# Fitting a nanobody to a Corynebacterium DUF6968 protein

This site on the DUF6968 domain-containing protein from Corynebacterium poses a problem of mixed chemistry. Aromatic and charged side chains share a helical surface, flanked by strands and a proline-rich loop. A binder has to cover the nonpolar parts without stripping water from polar groups it cannot pair with.

Target sequence: MAFIETPVLQRVLQKLDGSSIEILVSAPVLEGQDWFTNWSIKGLEDGDVNLSSGGIDSMQSMMFALSAIGDRIAAEQQELLFMGSESLQLLRTAPPIEPDLWSASVQAPTA

Starting nanobody: EVQLVESGGGLVQPGGSLTLSCAASGSTSHIYFMAWYRQAPGKKRELVAGINIYGNAEYMDSVKGRFTISRDNAKNSVYLQMNSLRAEDTAVYYCAAGDWFYRLKTYWGQGTLVTVSS

Predicted starting complex, target first:
């Protein structure tokens, strides 16, 4: 049984050797008092990543999942492409400049 | 609750080195980032360096190439290697830890003084 059976989001990235990395994200699910979004990164050199991100509502859990995916991909030592570009257009987080604020960003090429 | 204990501060001459350490204990399973902030007299507290659970590190511009942040997830500890110290690095250095889970809470250590002077 695959960790992500019915993804609601997908992205494919390419390695320089032509093989692919696949990102899959499930719909958020309420479990107890918290919401969880499952996500996978398949095709990494050291094996697949299957993790879950929590939140106080479905939107927060999804936002945290997308940010965790971007940060996890950034930790890879290999160069990856999205549609031929080094700009992967994934969310990234940074340590907060203001300690009470959380932020995430995405960078995308302009025309 | 998370408790942070810093160590490693002290008096050092310009050009010298220090290593700051910070150990987290308590309910640490939700900690996503750990960071060092500093506050010099009469100045606002500023981020020096931070590191997430995956090892992605960020630095303020004035310390890049001189300071290195590292993290040992098994020990719930973060370290700041400070090289080529300058007088302007004099400050109280604070360890901080933040969780990503729905509380977005930041925990603080008590601070450790670093003095760079001749």
């Amino acid at each position: 049984m695959a960790f992500i059976e019915t993804p609601v989001l997908q992205r494919v990235l390419q390695k320089l050797d032509g093989s692919s990395i696949e990102i899959l994200v499930s719909a958020p699910v309420l479990e107890g008092q918290d919401w969880f979004t499952n996500w996978s990164i398949k095709g990494l050199e050291d094996g697949d990543v299957n993790l879950s991100s929590g939140g106080i509502d479905s939107m927060q859990s999804m936002m945290f999942a997308l940010s965790a995916i971007g940060d996890r991909i950034a930790a890879e030592q290999q160069e990856l492409l999205f549609m031929g570009s080094e700009s992967l257009q994934l969310l990234r987080t940074a340590p907060p400049i203001e300690p009470d604020l959380w932020s995430a960003s995405v960078q995308a090429p302009t025309a | 609750e998370v408790q942070l204990v810093e160590s490693g501060g002290g008096l050092v001459q310009p050009g010298g080195s220090l290593t700051l350490s910070c150990a987290a204990s308590g309910s640490t399973s939700h900690i996503y980032f750990m960071a060092w902030y500093r506050q010099a007299p009469g100045k606002k507290r500023e981020l020096v360096a931070g590191i997430n659970i995956y090892g992605n590190a960020e630095y303020m511009d004035s310390v890049k190439g001189r300071f290195t942040i590292s993290r040992d997830n098994a020990k719930n500890s973060v370290y700041l290697q400070m090289n080529s110290l300058r007088a302007e690095d004099t400050a109280v250095y604070y360890c901080a830890a933040g969780d990503w889970f729905y509380r977005l809470k930041t925990y603080w250590g008590q601070g450790t003084l670093v003095t760079v002077s001749s």

All structures and outcomes here are computed predictions, not measurements, and real binding may differ. Numbering runs sequentially along each chain rather than following an antibody scheme.

At the outset, the nanobody's Tyr32 and Tyr54 meet the helix around target Asp71. Its CDR3 reaches from target Asp34 to Phe64 and Trp102, while its framework residues Tyr37, Leu47 and Trp108 lie along the proline-rich loop.

## Gly98→Phe

Gly98→Phe, in the binder's CDR3, is predicted to be advantageous. Glycine has no lasting contact with the target, whereas the phenyl ring rests against target Pro96 and Pro99. Aromatic faces pair well with proline rings, which probably explains the gain. Elsewhere, binder Phe33 shifts from target Pro96 to Ala94, and binder Asn56 loses its hydrogen bond to target Arg92. This candidate becomes the working design.

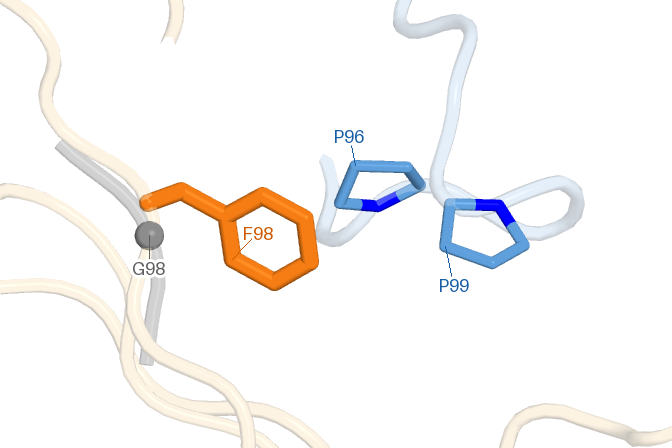
Gly98→Phe beside target Pro96 and Pro99, with the old residue gray, the new one orange and the target's residues blue. These views use one predicted model apiece and draw its polar contacts as dashes; the text follows the consensus of the predictions, so the two can differ.

## Gly50→Met

Gly50→Met, in CDR2, is expected to reduce affinity sharply. The glycine only grazes target Pro95, and with methionine the complex cannot be modelled reliably. A side chain here may disturb how the loop settles against the binder, so glycine stays.

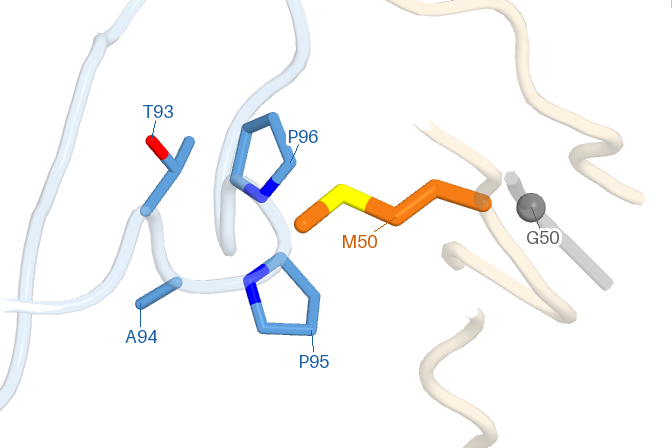
Gly50→Met beside the target loop from Thr93 to Pro96.

## Tyr54→Gly

The CDR2 swap Tyr54→Gly is predicted to be severely damaging. Tyrosine lies against target Asp71 and Arg72, and without it the binder finds no convincing placement. Glycine presumably leaves this stretch of helix uncovered and may also loosen CDR2.

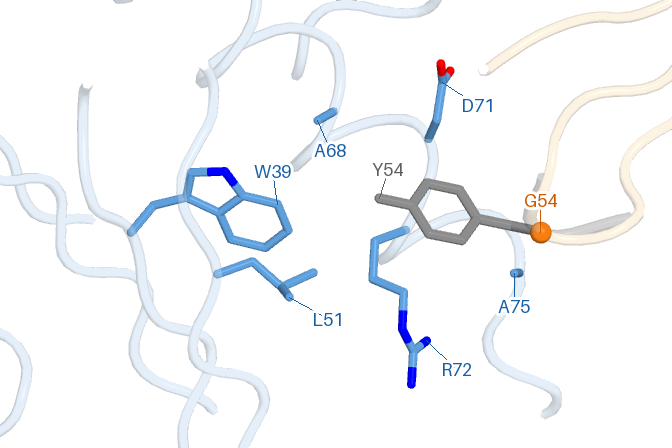
Tyr54→Gly, overlaid on the earlier design's pose, near target Ala68, Asp71 and Arg72.

## Gly50→Trp

With Gly50→Trp, affinity is expected to fall. The indole reaches target Ala94 and Pro95, where glycine hardly made contact. However, binder Glu58 comes off Pro95, and binder Tyr102 loses a hydrogen bond to target Asp34. The new packing seems to come at the expense of existing interactions, though bulk alone cannot explain why the smaller methionine fares worse.

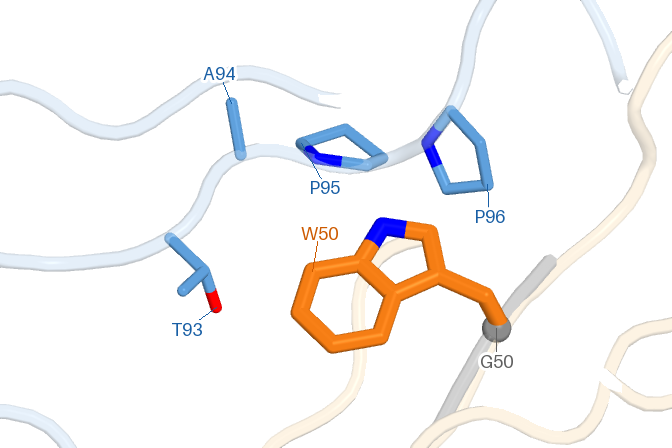
Gly50→Trp with target Thr93, Ala94, Pro95 and Pro96.

## Phe101→Tyr

Adding a hydroxyl in CDR3 through Phe101→Tyr is predicted to be damaging. In the working design, phenylalanine just brushes target Gly54 and Gly55. Tyrosine packs against target Phe36 and Gly54, and binder Tyr102 gains contact with Gly55. These added contacts do not explain the loss, and Phe101 is retained.

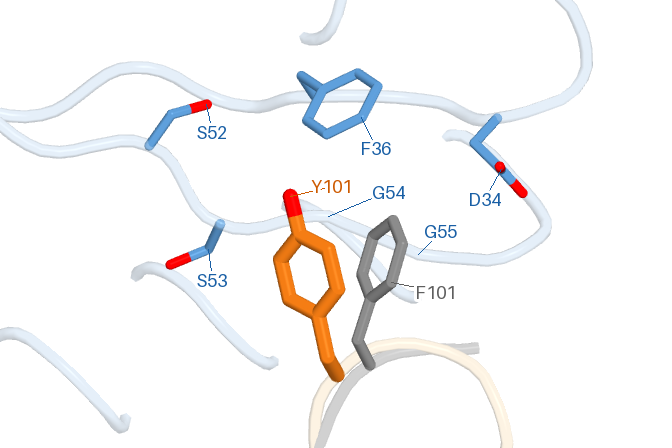
Phe101→Tyr near target Asp34, Phe36, Gly54 and Gly55.

## Tyr54→Phe

Removing a hydroxyl in CDR2 through Tyr54→Phe is expected to enhance affinity. The ring keeps its contacts with target Asp71 and Arg72 and now also meets Trp39, Leu51 and Ala68. With no hydroxyl to keep solvated, it can probably settle further into this nonpolar patch. Phe54 joins Phe98 in the working design.

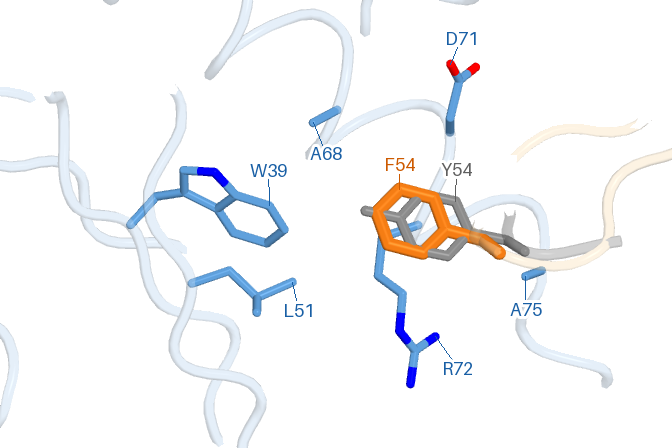
Tyr54→Phe among target Trp39, Leu51, Ala68, Asp71 and Arg72.

## Phe54→Ile

Phe54→Ile is predicted to be highly damaging. The ring that spanned the target's helix and neighbouring strands is gone, and no dependable binding mode emerges. Hydrophobicity alone appears insufficient, perhaps because a short, branched side chain lacks the ring's reach and flat face.

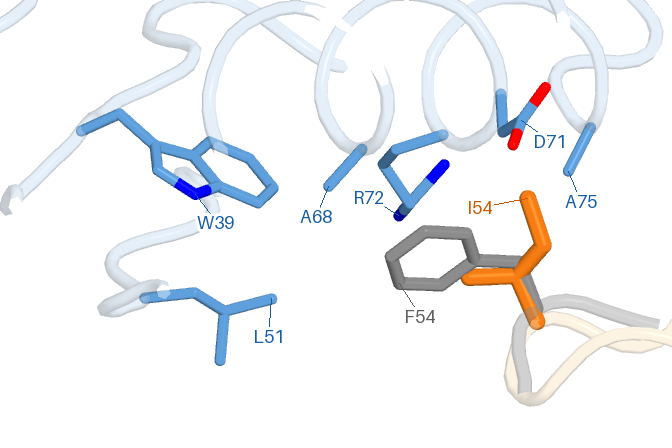
Phe54→Ile, superimposed on the earlier design's pose, with target Trp39, Leu51, Asp71 and Arg72.

## Leu104→Asp

A large drop in affinity is expected from Leu104→Asp in CDR3. Leucine nestles against target Phe64 and Trp102, while the aspartate candidate has no trustworthy bound structure. Burying a carboxylate against those rings would cost hydration with no positive charge to compensate.

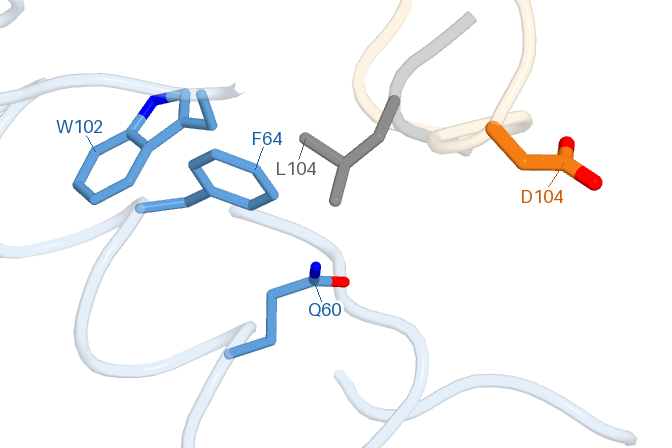
Leu104→Asp with target Gln60, Phe64 and Trp102.

## Phe54→Trp/Asn56→Asp

The CDR2 pair Phe54→Trp/Asn56→Asp is predicted to be strongly damaging. Tryptophan touches target Asp71, Arg72 and Ala75 but gives up Trp39, Leu51 and Ala68. Binder residue 56 trades packing against Ala75 for a salt bridge to target Arg92. The indole may be too large for the nonpolar patch, but neither swap is tested alone, so the blame cannot be assigned.

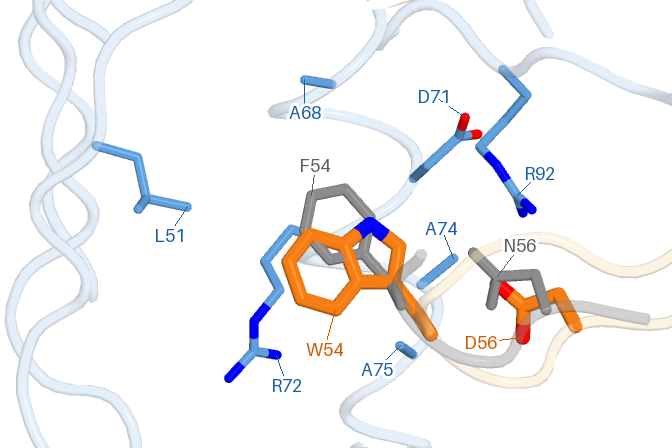
Phe54→Trp/Asn56→Asp near target Asp71, Arg72, Ala75 and Arg92.

## Tyr32→Arg/Thr106→Ile

Together, Tyr32→Arg/Thr106→Ile are expected to reduce affinity greatly. In CDR1, Tyr32 both packs against and hydrogen-bonds to target Asp71, while Thr106 in CDR3 skims target Pro99. Arginine could in principle pair with the aspartate, but the candidate's placement is too uncertain to show this. Losing the tyrosine is a plausible cause, although the isoleucine may contribute.

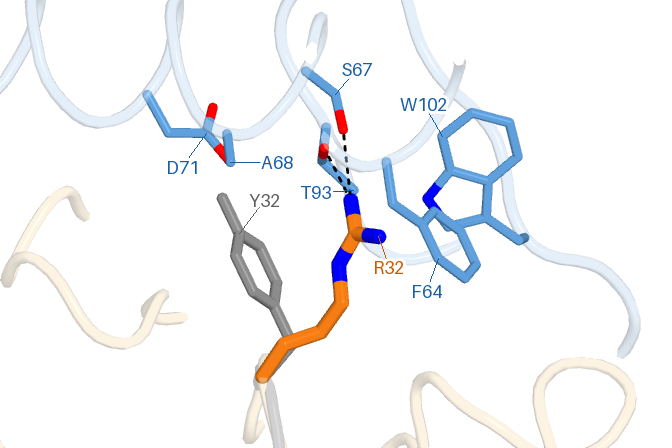
Tyr32→Arg near target Phe64, Ser67, Ala68 and Asp71.

## Trp100→Ser

Trp100→Ser, in CDR3, is predicted to be damaging. The indole spans target Phe64, Thr93 and Trp102, of which serine retains only Phe64. A small polar side chain probably leaves the space between helix and loop underfilled.

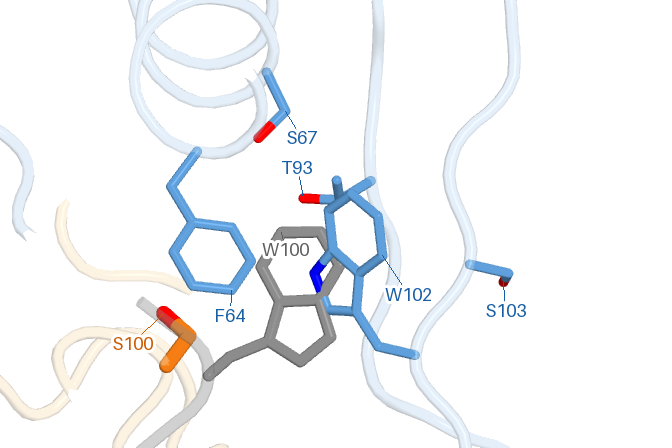
Trp100→Ser with target Phe64, Thr93 and Trp102.

## Phe33→Val/Phe54→Leu

Affinity is expected to fall steeply with Phe33→Val/Phe54→Leu. Phe33, in CDR1, lines target Thr93, Ala94 and Pro95, while Phe54 covers the patch around target Ala68. With both rings replaced by smaller aliphatic groups, the binder cannot be positioned with confidence. Lost packing at either place could be responsible.

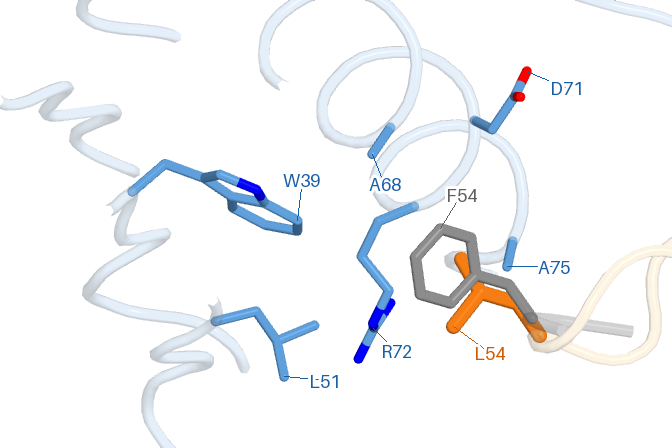
Phe54→Leu, laid onto the earlier design's pose, near target Ala68, Asp71 and Arg72.

## Asn56→Val/Tyr102→Val

Asn56→Val/Tyr102→Val is predicted to be highly advantageous. In CDR2, Val56 sits against target Ala75, as asparagine did. In CDR3, Val102 keeps tyrosine's packing against target Asp34 and Gly54 but not its hydrogen bond to Asp34. Binder Phe54 also loses touch with target Trp39.

Valine may suit the alanine methyl better than an amide does, but the contacts do not account for so large a gain, and neither swap can be credited separately. Both enter the working design.

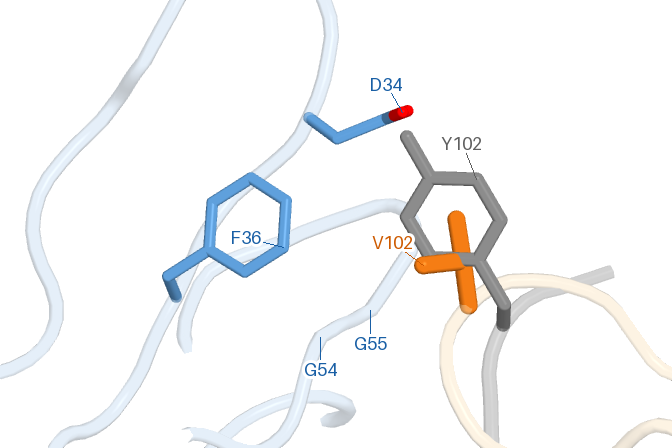
Tyr102→Val beside target Asp34, Phe36, Gly54 and Gly55.

## Phe54→Lys

Phe54→Lys is expected to reduce affinity severely. Phenylalanine rests on target Ala68, Asp71 and Arg72, whereas lysine yields no credible complex. Although Asp71 offers an opposite charge, Arg72 is adjacent, and a flexible charged chain is probably a poor substitute for ring packing.

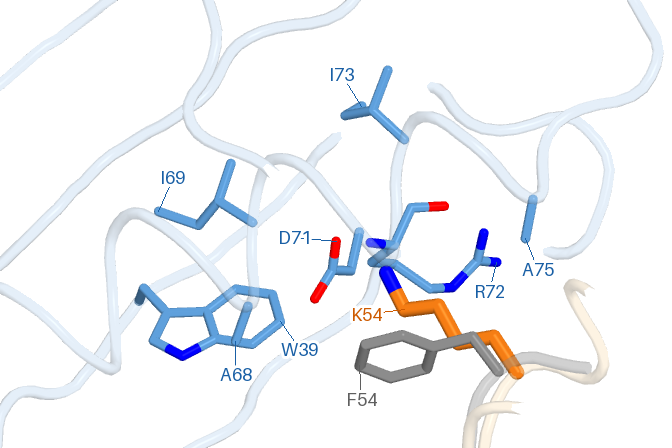
Phe54→Lys, overlaid on the earlier design's pose, with target Ala68, Asp71 and Arg72.

## Leu104→Tyr

The swap Leu104→Tyr is predicted to be very damaging. Leucine's contacts with target Phe64 and Trp102 disappear, and tyrosine makes only glancing contact with target Gln60. Taken with the aspartate result, this suggests that the position needs a side chain both compact and nonpolar.

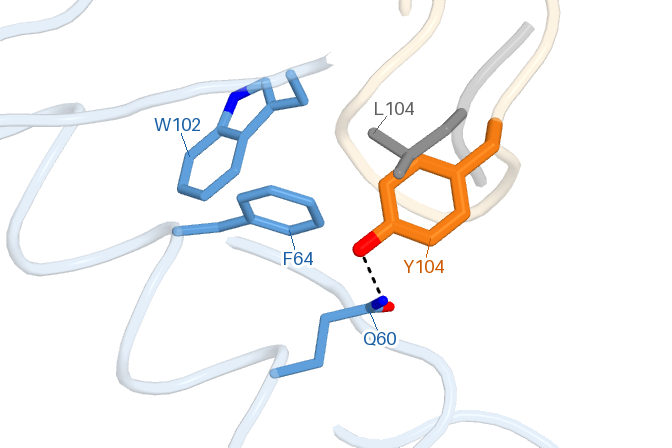
Leu104→Tyr near target Gln60, Phe64 and Trp102.

## Phe98→Tyr

Phe98→Tyr is expected to reduce affinity by a wide margin. The ring stays on target Pro96, but its packing against Pro99 gives way to a hydrogen bond with that residue's backbone. Covering both prolines may be worth more than the bond, though the penalty is large for such a modest change in contacts. Phe98 remains.

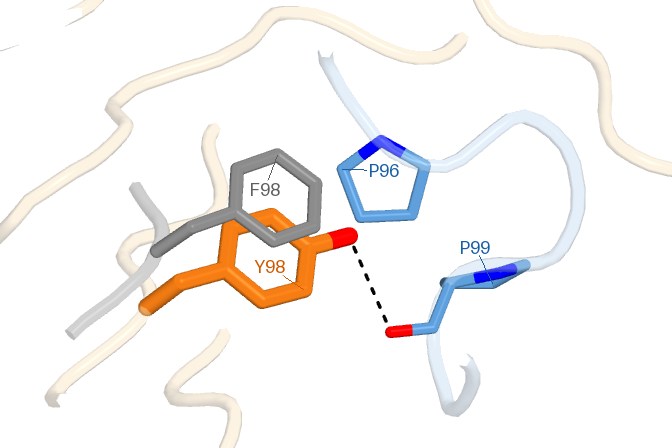
Phe98→Tyr beside target Pro96 and Pro99.

## The resulting design

The best design overall carries Tyr54→Phe/Asn56→Val/Gly98→Phe/Tyr102→Val. Its interface is modelled with confidence, and it is predicted to bind far better than the starting nanobody.

Final sequence: EVQLVESGGGLVQPGGSLTLSCAASGSTSHIYFMAWYRQAPGKKRELVAGINIFGVAEYMDSVKGRFTISRDNAKNSVYLQMNSLRAEDTAVYYCAAFDWFVRLKTYWGQGTLVTVSS

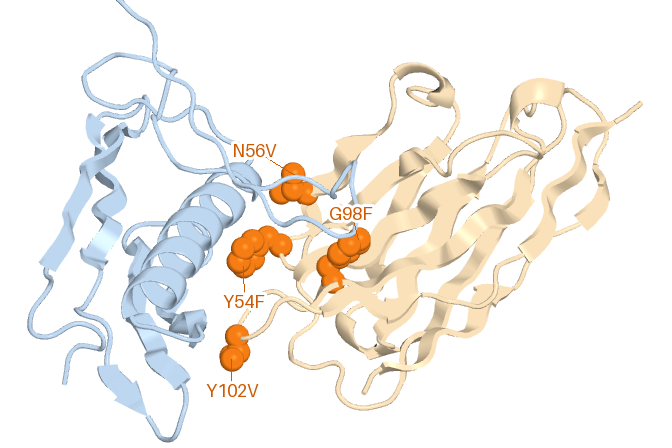
The whole final complex, with the target pale blue, the binder pale orange and side chains that differ from the start as orange spheres.

## What this target wants

The predictions favor plain phenyl rings at binder position 54, against target Ala68, Asp71 and Arg72, and at position 98, against target Pro96 and Pro99. They prefer leucine at 104 against target Phe64 and Trp102, a broad tryptophan at 100, and glycine at 50. Valines at 56 and 102 are favored as a pair.

In the final model, binder Phe33 lines the proline-rich loop, and polar contacts accompany the packing. Binder Tyr32 hydrogen-bonds to target Asp71, and binder Tyr37 and Thr106 to the loop's backbone. Binder Glu58 and Arg103 form salt bridges with target Arg92 and Asp34, respectively. None of these positions is tested on its own.

The predictions argue against adding a hydroxyl to the rings at 98 or 101, adding bulk at 50, removing the ring at 54, or placing charge or a larger polar ring at 104. On this surface they favor nonpolar side chains of the right shape, and a new hydrogen bond or salt bridge does not appear to repay the loss of that fit.